The binder covers a largely helical surface of the twitching motility protein PilT from Bacteroidota, where hydrophobic side chains lie among charged ones beside a loop.

Target sequence: MRVFIDANILVAVVNKEYPLYTYASRALSWITANRHQPVTTSVSLAITYYFAEKKHGTVSAKERIALLADHLMIADCGKTEVTQAATEKKVKDFEDGLQYFAALNTGCSCLVTENVKDFYFSKIDVLTAKGFLLKVYGERG

Starting nanobody: QLQLVESGGGLVQAGGSMRLSCAASRNINLYLMGWHRQAPGKQRELVAKIYGRRIYYADSVKGRFTISRDNTKNTVYLQMNSLKVEDTAVYYCAADGLFEDEDYWGQGTQVTVSS

Computed backbone of the complex, before any changes:
Amino acid sequence: MRVFIDANILVAVVNKEYPLYTYASRALSWITANRHQPVTTSVSLAITYYFAEKKHGTVSAKERIALLADHLMIADCGKTEVTQAATEKKVKDFEDGLQYFAALNTGCSCLVTENVKDFYFSKIDVLTAKGFLLKVYGERG
Amino acid sequence: QLQLVESGGGLVQAGGSMRLSCAASRNINLYLMGWHRQAPGKQRELVAKIYGRRIYYADSVKGRFTISRDNTKNTVYLQMNSLKVEDTAVYYCAADGLFEDEDYWGQGTQVTVSS
């Protein structure tokens, strides 16, 4: 399956922000280990870079983003997704709209984010990193 | 815990070559791997690093040193050619992982370049 990873999850991984880092890193590891596809956008990575650069400096932040991107599918987020996000009245945070429509148009079955309530209108499952882990380990029977 | 073990150091004459190895106890695909060195009386300095398909060299070693890795052996190499006396140092392997809290370091291997 394809699992969209929100920028706030990627920030926690790159900046090792506890307690979220524990769940976020395990979620990404589980997706990869089970031959599923973690997905994000270039916009999500730009947001992640902004926070990584503030913590680690420019050189280290670029290195971390590059290594992280080697393990992610980067979904298209162009004019179609921009127009969808800009015209959807239920989207309050424009970057959430970009990520949502990129996830939908790329065929993601799930979106992992710490801002679940911001996606109340979602057509696909929206879970926290911890909620994702509980679901996938609870389904292993 | 990721363990790193350096090998391959020793005594070599100026102009000679030497290859250092860093064996990792686990898969290194999600790590920024690097070589650092510390000469007597100096601070530890970055020599080279490798992450994904990307490589960095310090200016002092460009064209003389080559970093590489073999993921099937979980091993990183430093090929050192045209060695100079100023390359004399303890060389350390280091790993910085996206899914790990702290950097990992090897014990170091001595490289001595005699004139």
């Amino acid at each position: 399956m394809r699992v969209f990873i929100d920028a706030n999850i990627l920030v926690a991984v790159v900046n090792k922000e506890y307690p979220l880092y524990t769940y976020a890193s395990r979620a990404l590891s589980w997706i990869t280990a089970n031959r599923h596809q973690p997905v994000t956008t270039s916009v999500s990575l730009a947001i992640t870079y902004y926070f990584a650069e503030k913590k680690h400096g420019t050189v280290s932040a670029k290195e971390r983003i590059a290594l992280l991107a080697d393990h992610l599918m980067i979904a298209d987020c162009g004019k179609t997704e921009v127009t969808q996000a800009a015209t959807e009245k239920k989207v309050k945070d424009f970057e959430d709209g970009l990520q949502y429509f990129a996830a939908l148009n790329t065929g993601c079955s799930c979106l992992v984010t710490e801002n679940v309530k911001d996606f109340y209108f979602s057509k696909i499952d929206v879970l926290t990193a911890k909620g994702f882990l509980l679901k996938v380990y609870g389904e292993r029977g | 815990q990721l363990q790193l073990v350096e090998s391959g150091g020793g005594l070599v004459q100026a102009g000679g070559s030497m290859r250092l190895s860093c064996a990792a106890s686990r898969n290194i695909n999600l790590y920024l791997m690097g070589w650092h060195r510390q000469a007597p009386g100096k601070q530890r300095e970055l020599v080279a690093k490798i992450y994904g398909r990307r490589i960095y060299y310090a200016d002092s070693v460009k064209g003389r040193f080559t970093i590489s890795r073999d993921n099937t052996k979980n091993t990183v190499y430093l090929q050192m050619n045209s060695l100079k006396v100023e390359d004399t140092a303890v060389y350390y392997c280091a790993a910085d992982g996206l899914f790990e809290d702290e950097d990992y370091w090897g014990q170091g291997t001595q490289v001595t370049v005699s004139s």

All structures and binding outcomes here come from computer prediction, and none has been measured. Numbering is sequential along each chain, and residues belong to the nanobody unless marked as the target's. CDR1, CDR2 and CDR3 are its binding loops. Each candidate is made from and compared with the current lead, initially the starting nanobody.

## Candidate 1

Q: L32 in CDR1 rests against target E63 and L67. What does the substitution L32F do?

A: Computed binding goes up, and this becomes the current lead. F32 keeps those contacts and adds target R64, while F99 gains target S29. The larger ring probably fills the space against the helix better.

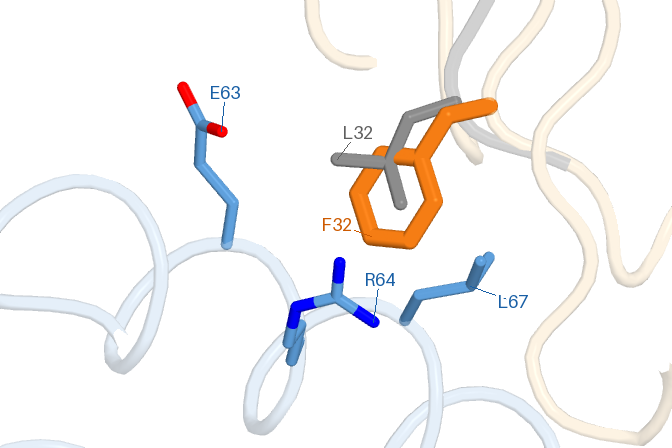
L32F beside target E63, R64 and L67, with the old side chain gray, the new one orange and target residues blue. Throughout, dashed lines are the polar contacts of just the one model drawn; the text follows the consensus of the predictions, so the two can differ.

## Candidate 2

Q: Y56 in CDR2 has no steady partner. F99 in CDR3 touches target V13, S25, L28 and S29, with a backbone hydrogen bond to target Y21. What follows from Y56K plus F99L?

A: Computed binding goes up sharply, and both are carried forward. K56 forms a salt bridge with target E63, while L99 gives up only target V13. Charge pairing may explain the gain, though leucine could also fit better.

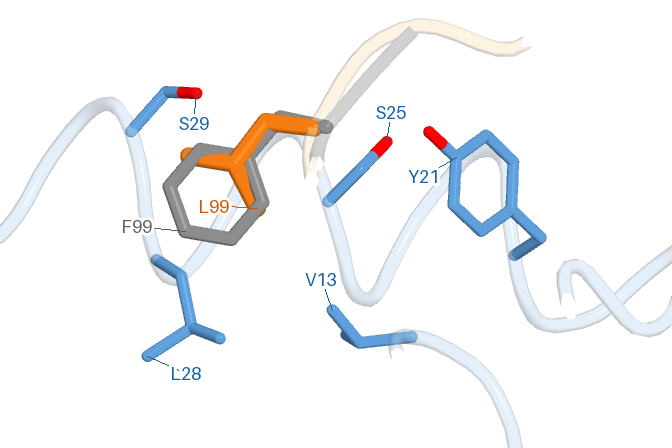
F99L with target V13, Y21, S25, L28 and S29.

## Candidate 3

Q: In CDR3, E100 makes backbone hydrogen bonds to target K16 and Y21, and D101 touches and hydrogen-bonds to target Y18. How do E100D and D101P fare?

A: The pair sends computed binding up and joins the current lead. D100 keeps the backbone bonds, P101 lies against target Y21, and L99 loses its bond to that tyrosine. Proline may stiffen the loop usefully, but neither substitution is tested alone.

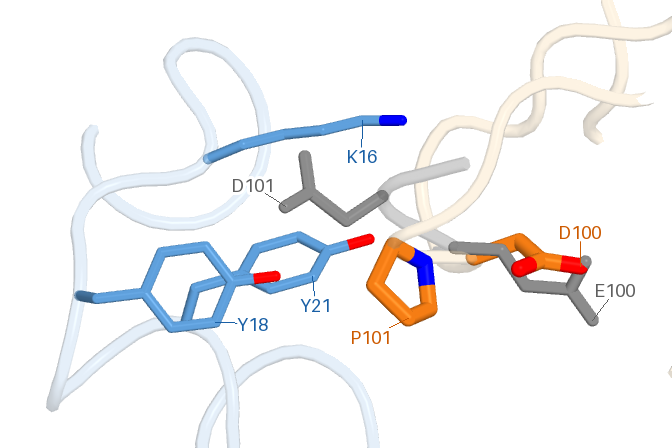
E100D and D101P with target K16, Y18 and Y21.

## Candidate 4

Q: In CDR1, N29 meets target H71 through packing and a backbone hydrogen bond, and F32 covers target E63, R64 and L67. What about N29R with F32L?

A: Computed binding goes down steeply. R29 loses the hydrogen bond, L32 reaches only target L67, and K49 settles against target E63. Losing the ring likely contributes, given candidate 1.

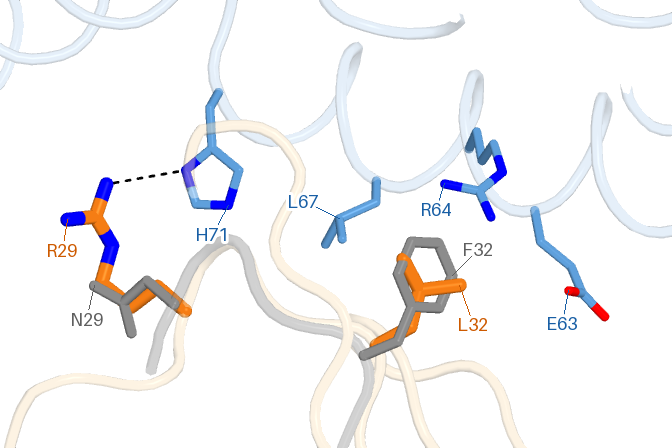
N29R and F32L with target E63, R64, L67 and H71.

## Candidate 5

Q: G97 in CDR3 makes a backbone hydrogen bond to target K16. What happens with G97I?

A: Down goes computed binding, by a wide margin. The bond survives and L30 gains target L67, so the contacts do not explain it. The loop may need glycine's small size or backbone freedom.

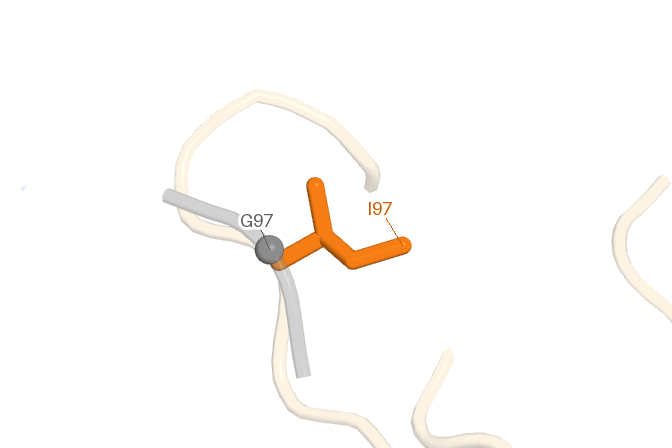
G97I, with no target residue near enough to draw.

## Candidate 6

Q: In CDR1, L30 leans on target H71 and Y31 grazes target L67. What do L30V and Y31N do?

A: They take computed binding far down. Both positions keep their contacts, although P101 loses target Y21. The cause is unclear; smaller side chains may support CDR1 less well.

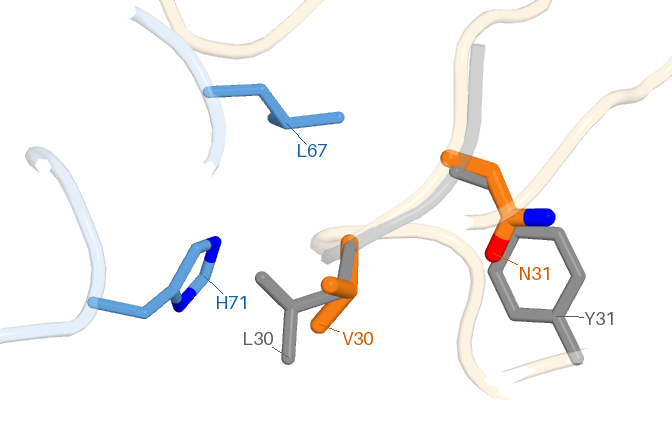
L30V and Y31N with target L67 and H71.

## Candidate 7

Q: N29 touches and hydrogen-bonds to target H71, while Y31 skims target L67. How does CDR1 respond to N29G plus Y31F?

A: Computed binding holds about level, and the current lead stays. G29 keeps the backbone bond and F31 the faint contact, suggesting that the asparagine side chain and tyrosine hydroxyl add little.

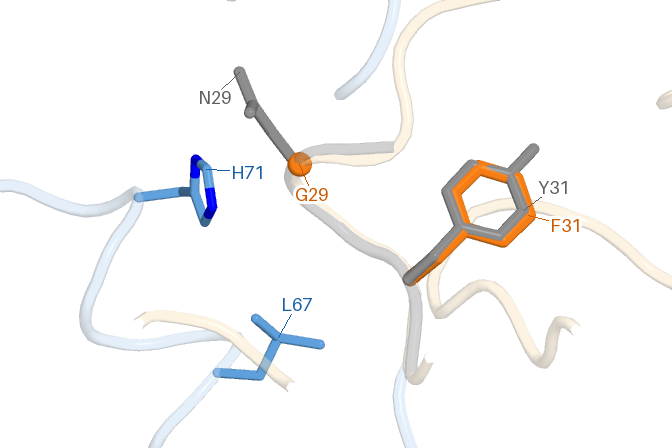
N29G and Y31F with target L67 and H71.

## Candidate 8

Q: In CDR3, L98 nestles against target R64, L67 and L68. Backbone hydrogen bonds link it to target Y21, and D100 to target K16 and Y21. What comes of L98F with D100I?

A: Computed binding goes down heavily. The backbone bonds persist and F98 adds target V13 and V14, but P101 loses target Y21. The ring may crowd the loop, or isoleucine may suit the nearby target K16 less than an acid does.

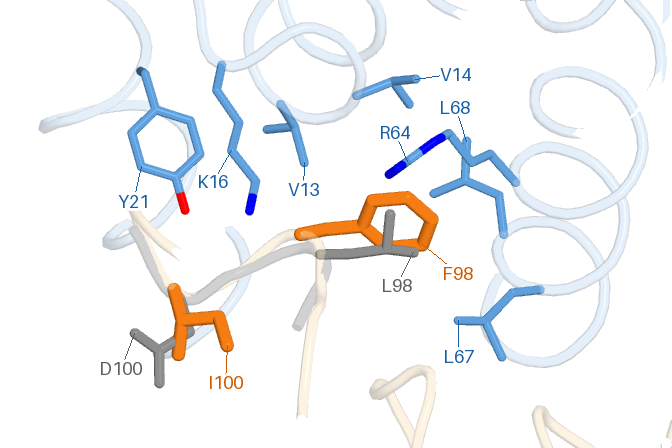
L98F and D100I with target V13, V14, K16, Y21, R64, L67 and L68.

## Candidate 9

Q: R54 in CDR2 lies against target A66 and forms a salt bridge with target D70. What is the effect of R54I?

A: This sends computed binding a long way down. I54 only brushes target A66, D96 loses its bridge to target R64, and L30 gains target L67. The missing charge pair with target D70 is the likely cause.

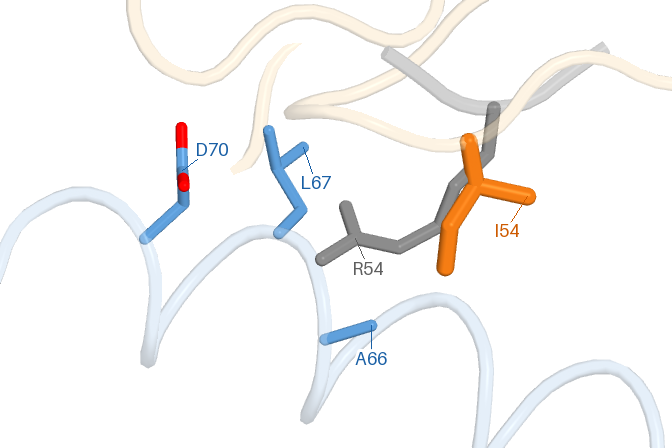
R54I with target A66, L67 and D70.

## Candidate 10

Q: In CDR1, Y31 hardly reaches target L67, while F32 sits on target E63, R64 and L67. Where do Y31W and F32W take the design?

A: Computed binding goes down markedly. W31 stays peripheral, W32 loses target E63, and D96 and L98 lose target R64, although L30 gains target D70 and L99 gains target H71. The bulkier rings seem to shift the interface.

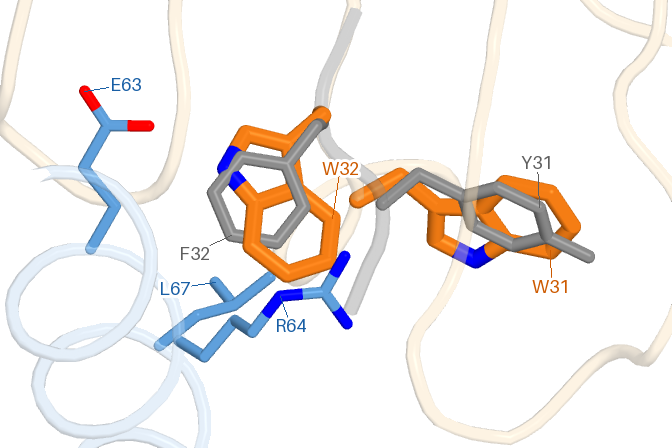
Y31W and F32W with target E63, R64 and L67.

## Candidate 11

Q: D96 in CDR3 forms salt bridges with target K16 and R64. What does D96E bring?

A: Computed binding is essentially unchanged, so the current lead keeps D96. E96 pairs only with target R64, which suggests that the bridge to target K16 is dispensable.

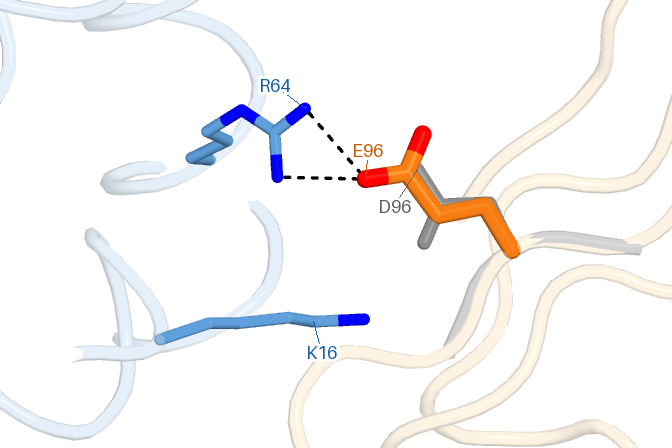
D96E with target K16 and R64.

## Candidate 12

Q: In CDR2, Y51 contacts target E63 and L67, and K56 pairs with target E63. How do Y51E and K56L perform?

A: Computed binding goes far down, and the nanobody cannot be placed reliably. Adding an acid and removing a base near target E63 plausibly turns attraction into repulsion.

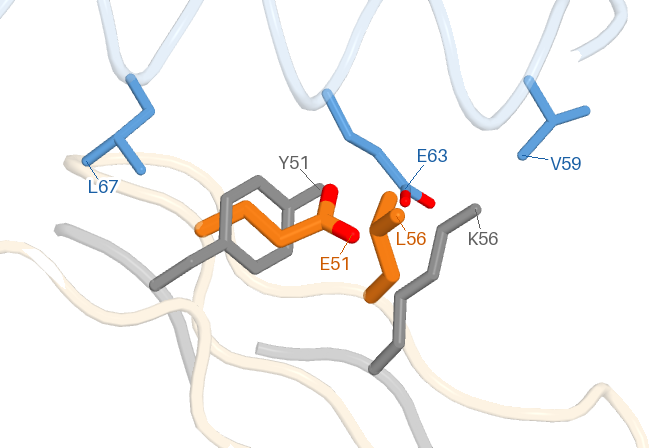
Y51E and K56L with target V59, E63 and L67.

## Candidate 13

Q: F32 in CDR1 covers target E63, R64 and L67, and P101 in CDR3 touches target Y21. What results from F32E plus P101F?

A: Together they drive computed binding sharply down, leaving no dependable contacts to read. Glutamate could be repelled by target E63, and losing proline could loosen CDR3.

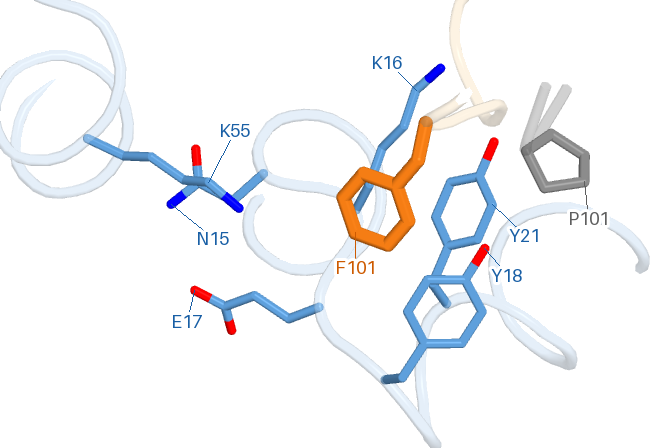
P101F, overlaid on the earlier design's pose, with target N15, K16, E17, Y18, Y21 and K55.

## Candidate 14

Q: In CDR3, L98 fits against target R64, L67 and L68, and both it and P101 contact target Y21. What about L98Q with P101W?

A: Computed binding goes down greatly, and the arrangement of the complex is uncertain. Polar glutamine probably suits the target's leucines poorly, and tryptophan may be too bulky.

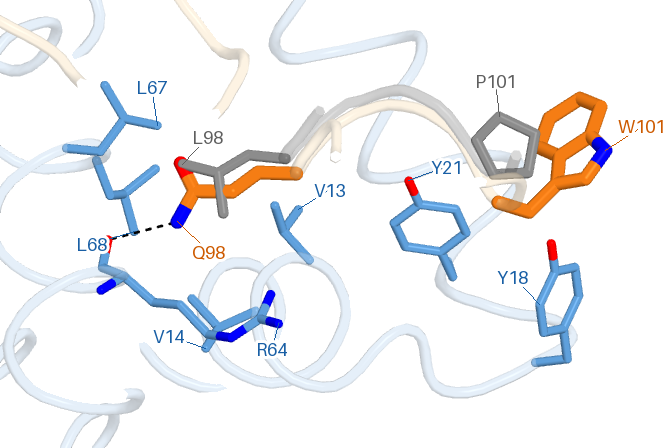
L98Q and P101W with target V13, V14, Y18, Y21, R64, L67 and L68.

## Candidate 15

Q: Y31 grazes target L67, and F32 presses on target E63, R64 and L67. What do Y31Q and F32Y do in CDR1?

A: Computed binding takes a large step down. Both new residues only skim target L67. The added hydroxyl may dislodge the ring at 32, or position 31 may need an aromatic side chain.

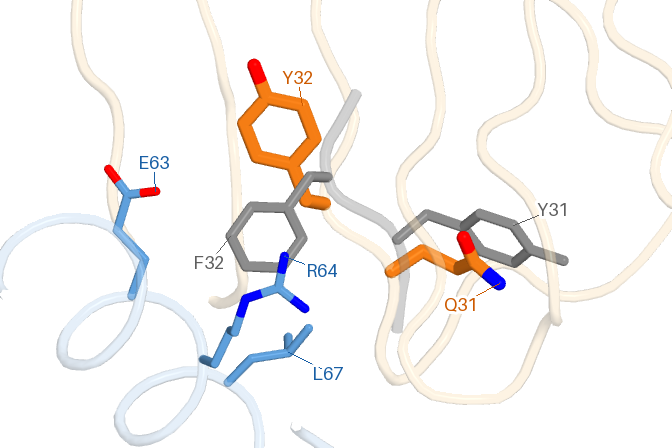
Y31Q and F32Y with target E63, R64 and L67.

## Candidate 16

Q: Y51 in CDR2 touches target E63 and L67, and D100 in CDR3 has backbone bonds to target K16 and Y21. How do Y51K and D100R fare?

A: They push computed binding far down, and no trustworthy placement emerges. Lost aromatic packing at 51, or repulsion between R100 and target K16, could be responsible.

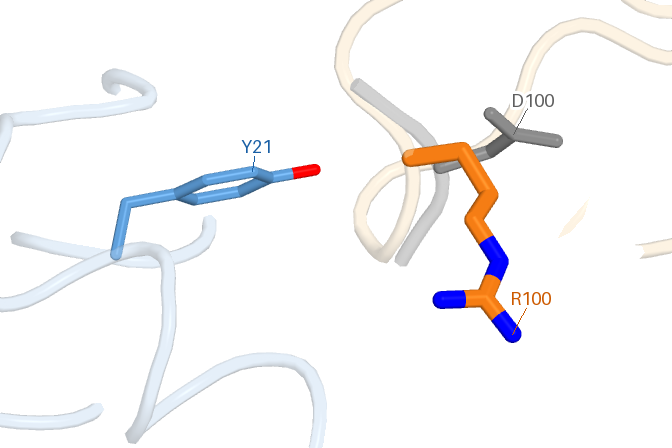
D100R with target Y21.

## Candidate 17

Q: G52 in CDR2 lightly touches target L67 and D70. L98 in CDR3 contacts target Y21, R64, L67 and L68. What follows from G52V plus L98H?

A: Computed binding goes down steeply, with the pose too uncertain to assign contacts. Valine may lack room, and histidine may be too polar for the target's leucines.

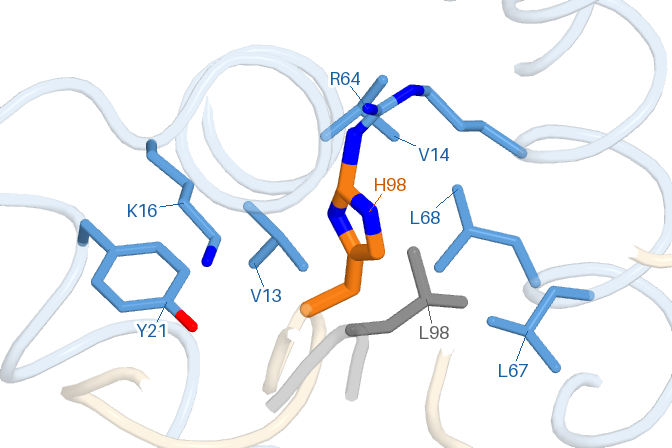
L98H with target V13, V14, K16, Y21, R64, L67 and L68.

## The overall lead

Candidate 3 is the best design, carrying L32F, Y56K, F99L, E100D and D101P. Its computed binding is far above that of the start, and its interface is predicted with confidence.

Final sequence: QLQLVESGGGLVQAGGSMRLSCAASRNINLYFMGWHRQAPGKQRELVAKIYGRRIKYADSVKGRFTISRDNTKNTVYLQMNSLKVEDTAVYYCAADGLLDPEDYWGQGTQVTVSS

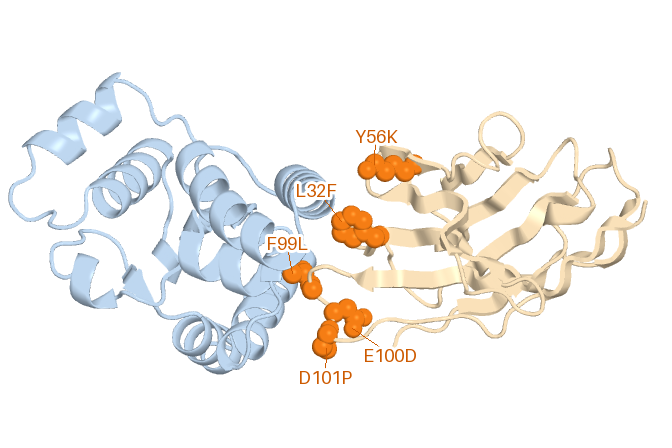
The final complex, with the target pale blue, the binder pale orange and side chains that differ from the start as orange spheres.

## What this target wants

The predictions favor closely fitted hydrophobic side chains around target L67: phenylalanine at 32, tyrosine at 51 and leucine at 98. They also favor matching charges, with K49 and K56 facing target E63, R54 facing target D70, and either acid at 96 facing target R64. N29 and L30 hold the edge at target H71, while CDR3 does best with glycine at 97, leucine at 99, aspartate at 100 and proline at 101.

The preferences for F32, R54 and G97 rest on single substitutions and are the clearest; the others are less certain. The predictions argue against bulk at 97, removing the positive charge at 54, acids near target E63, polar or larger residues at 32 and 98, and losing the acid at 100.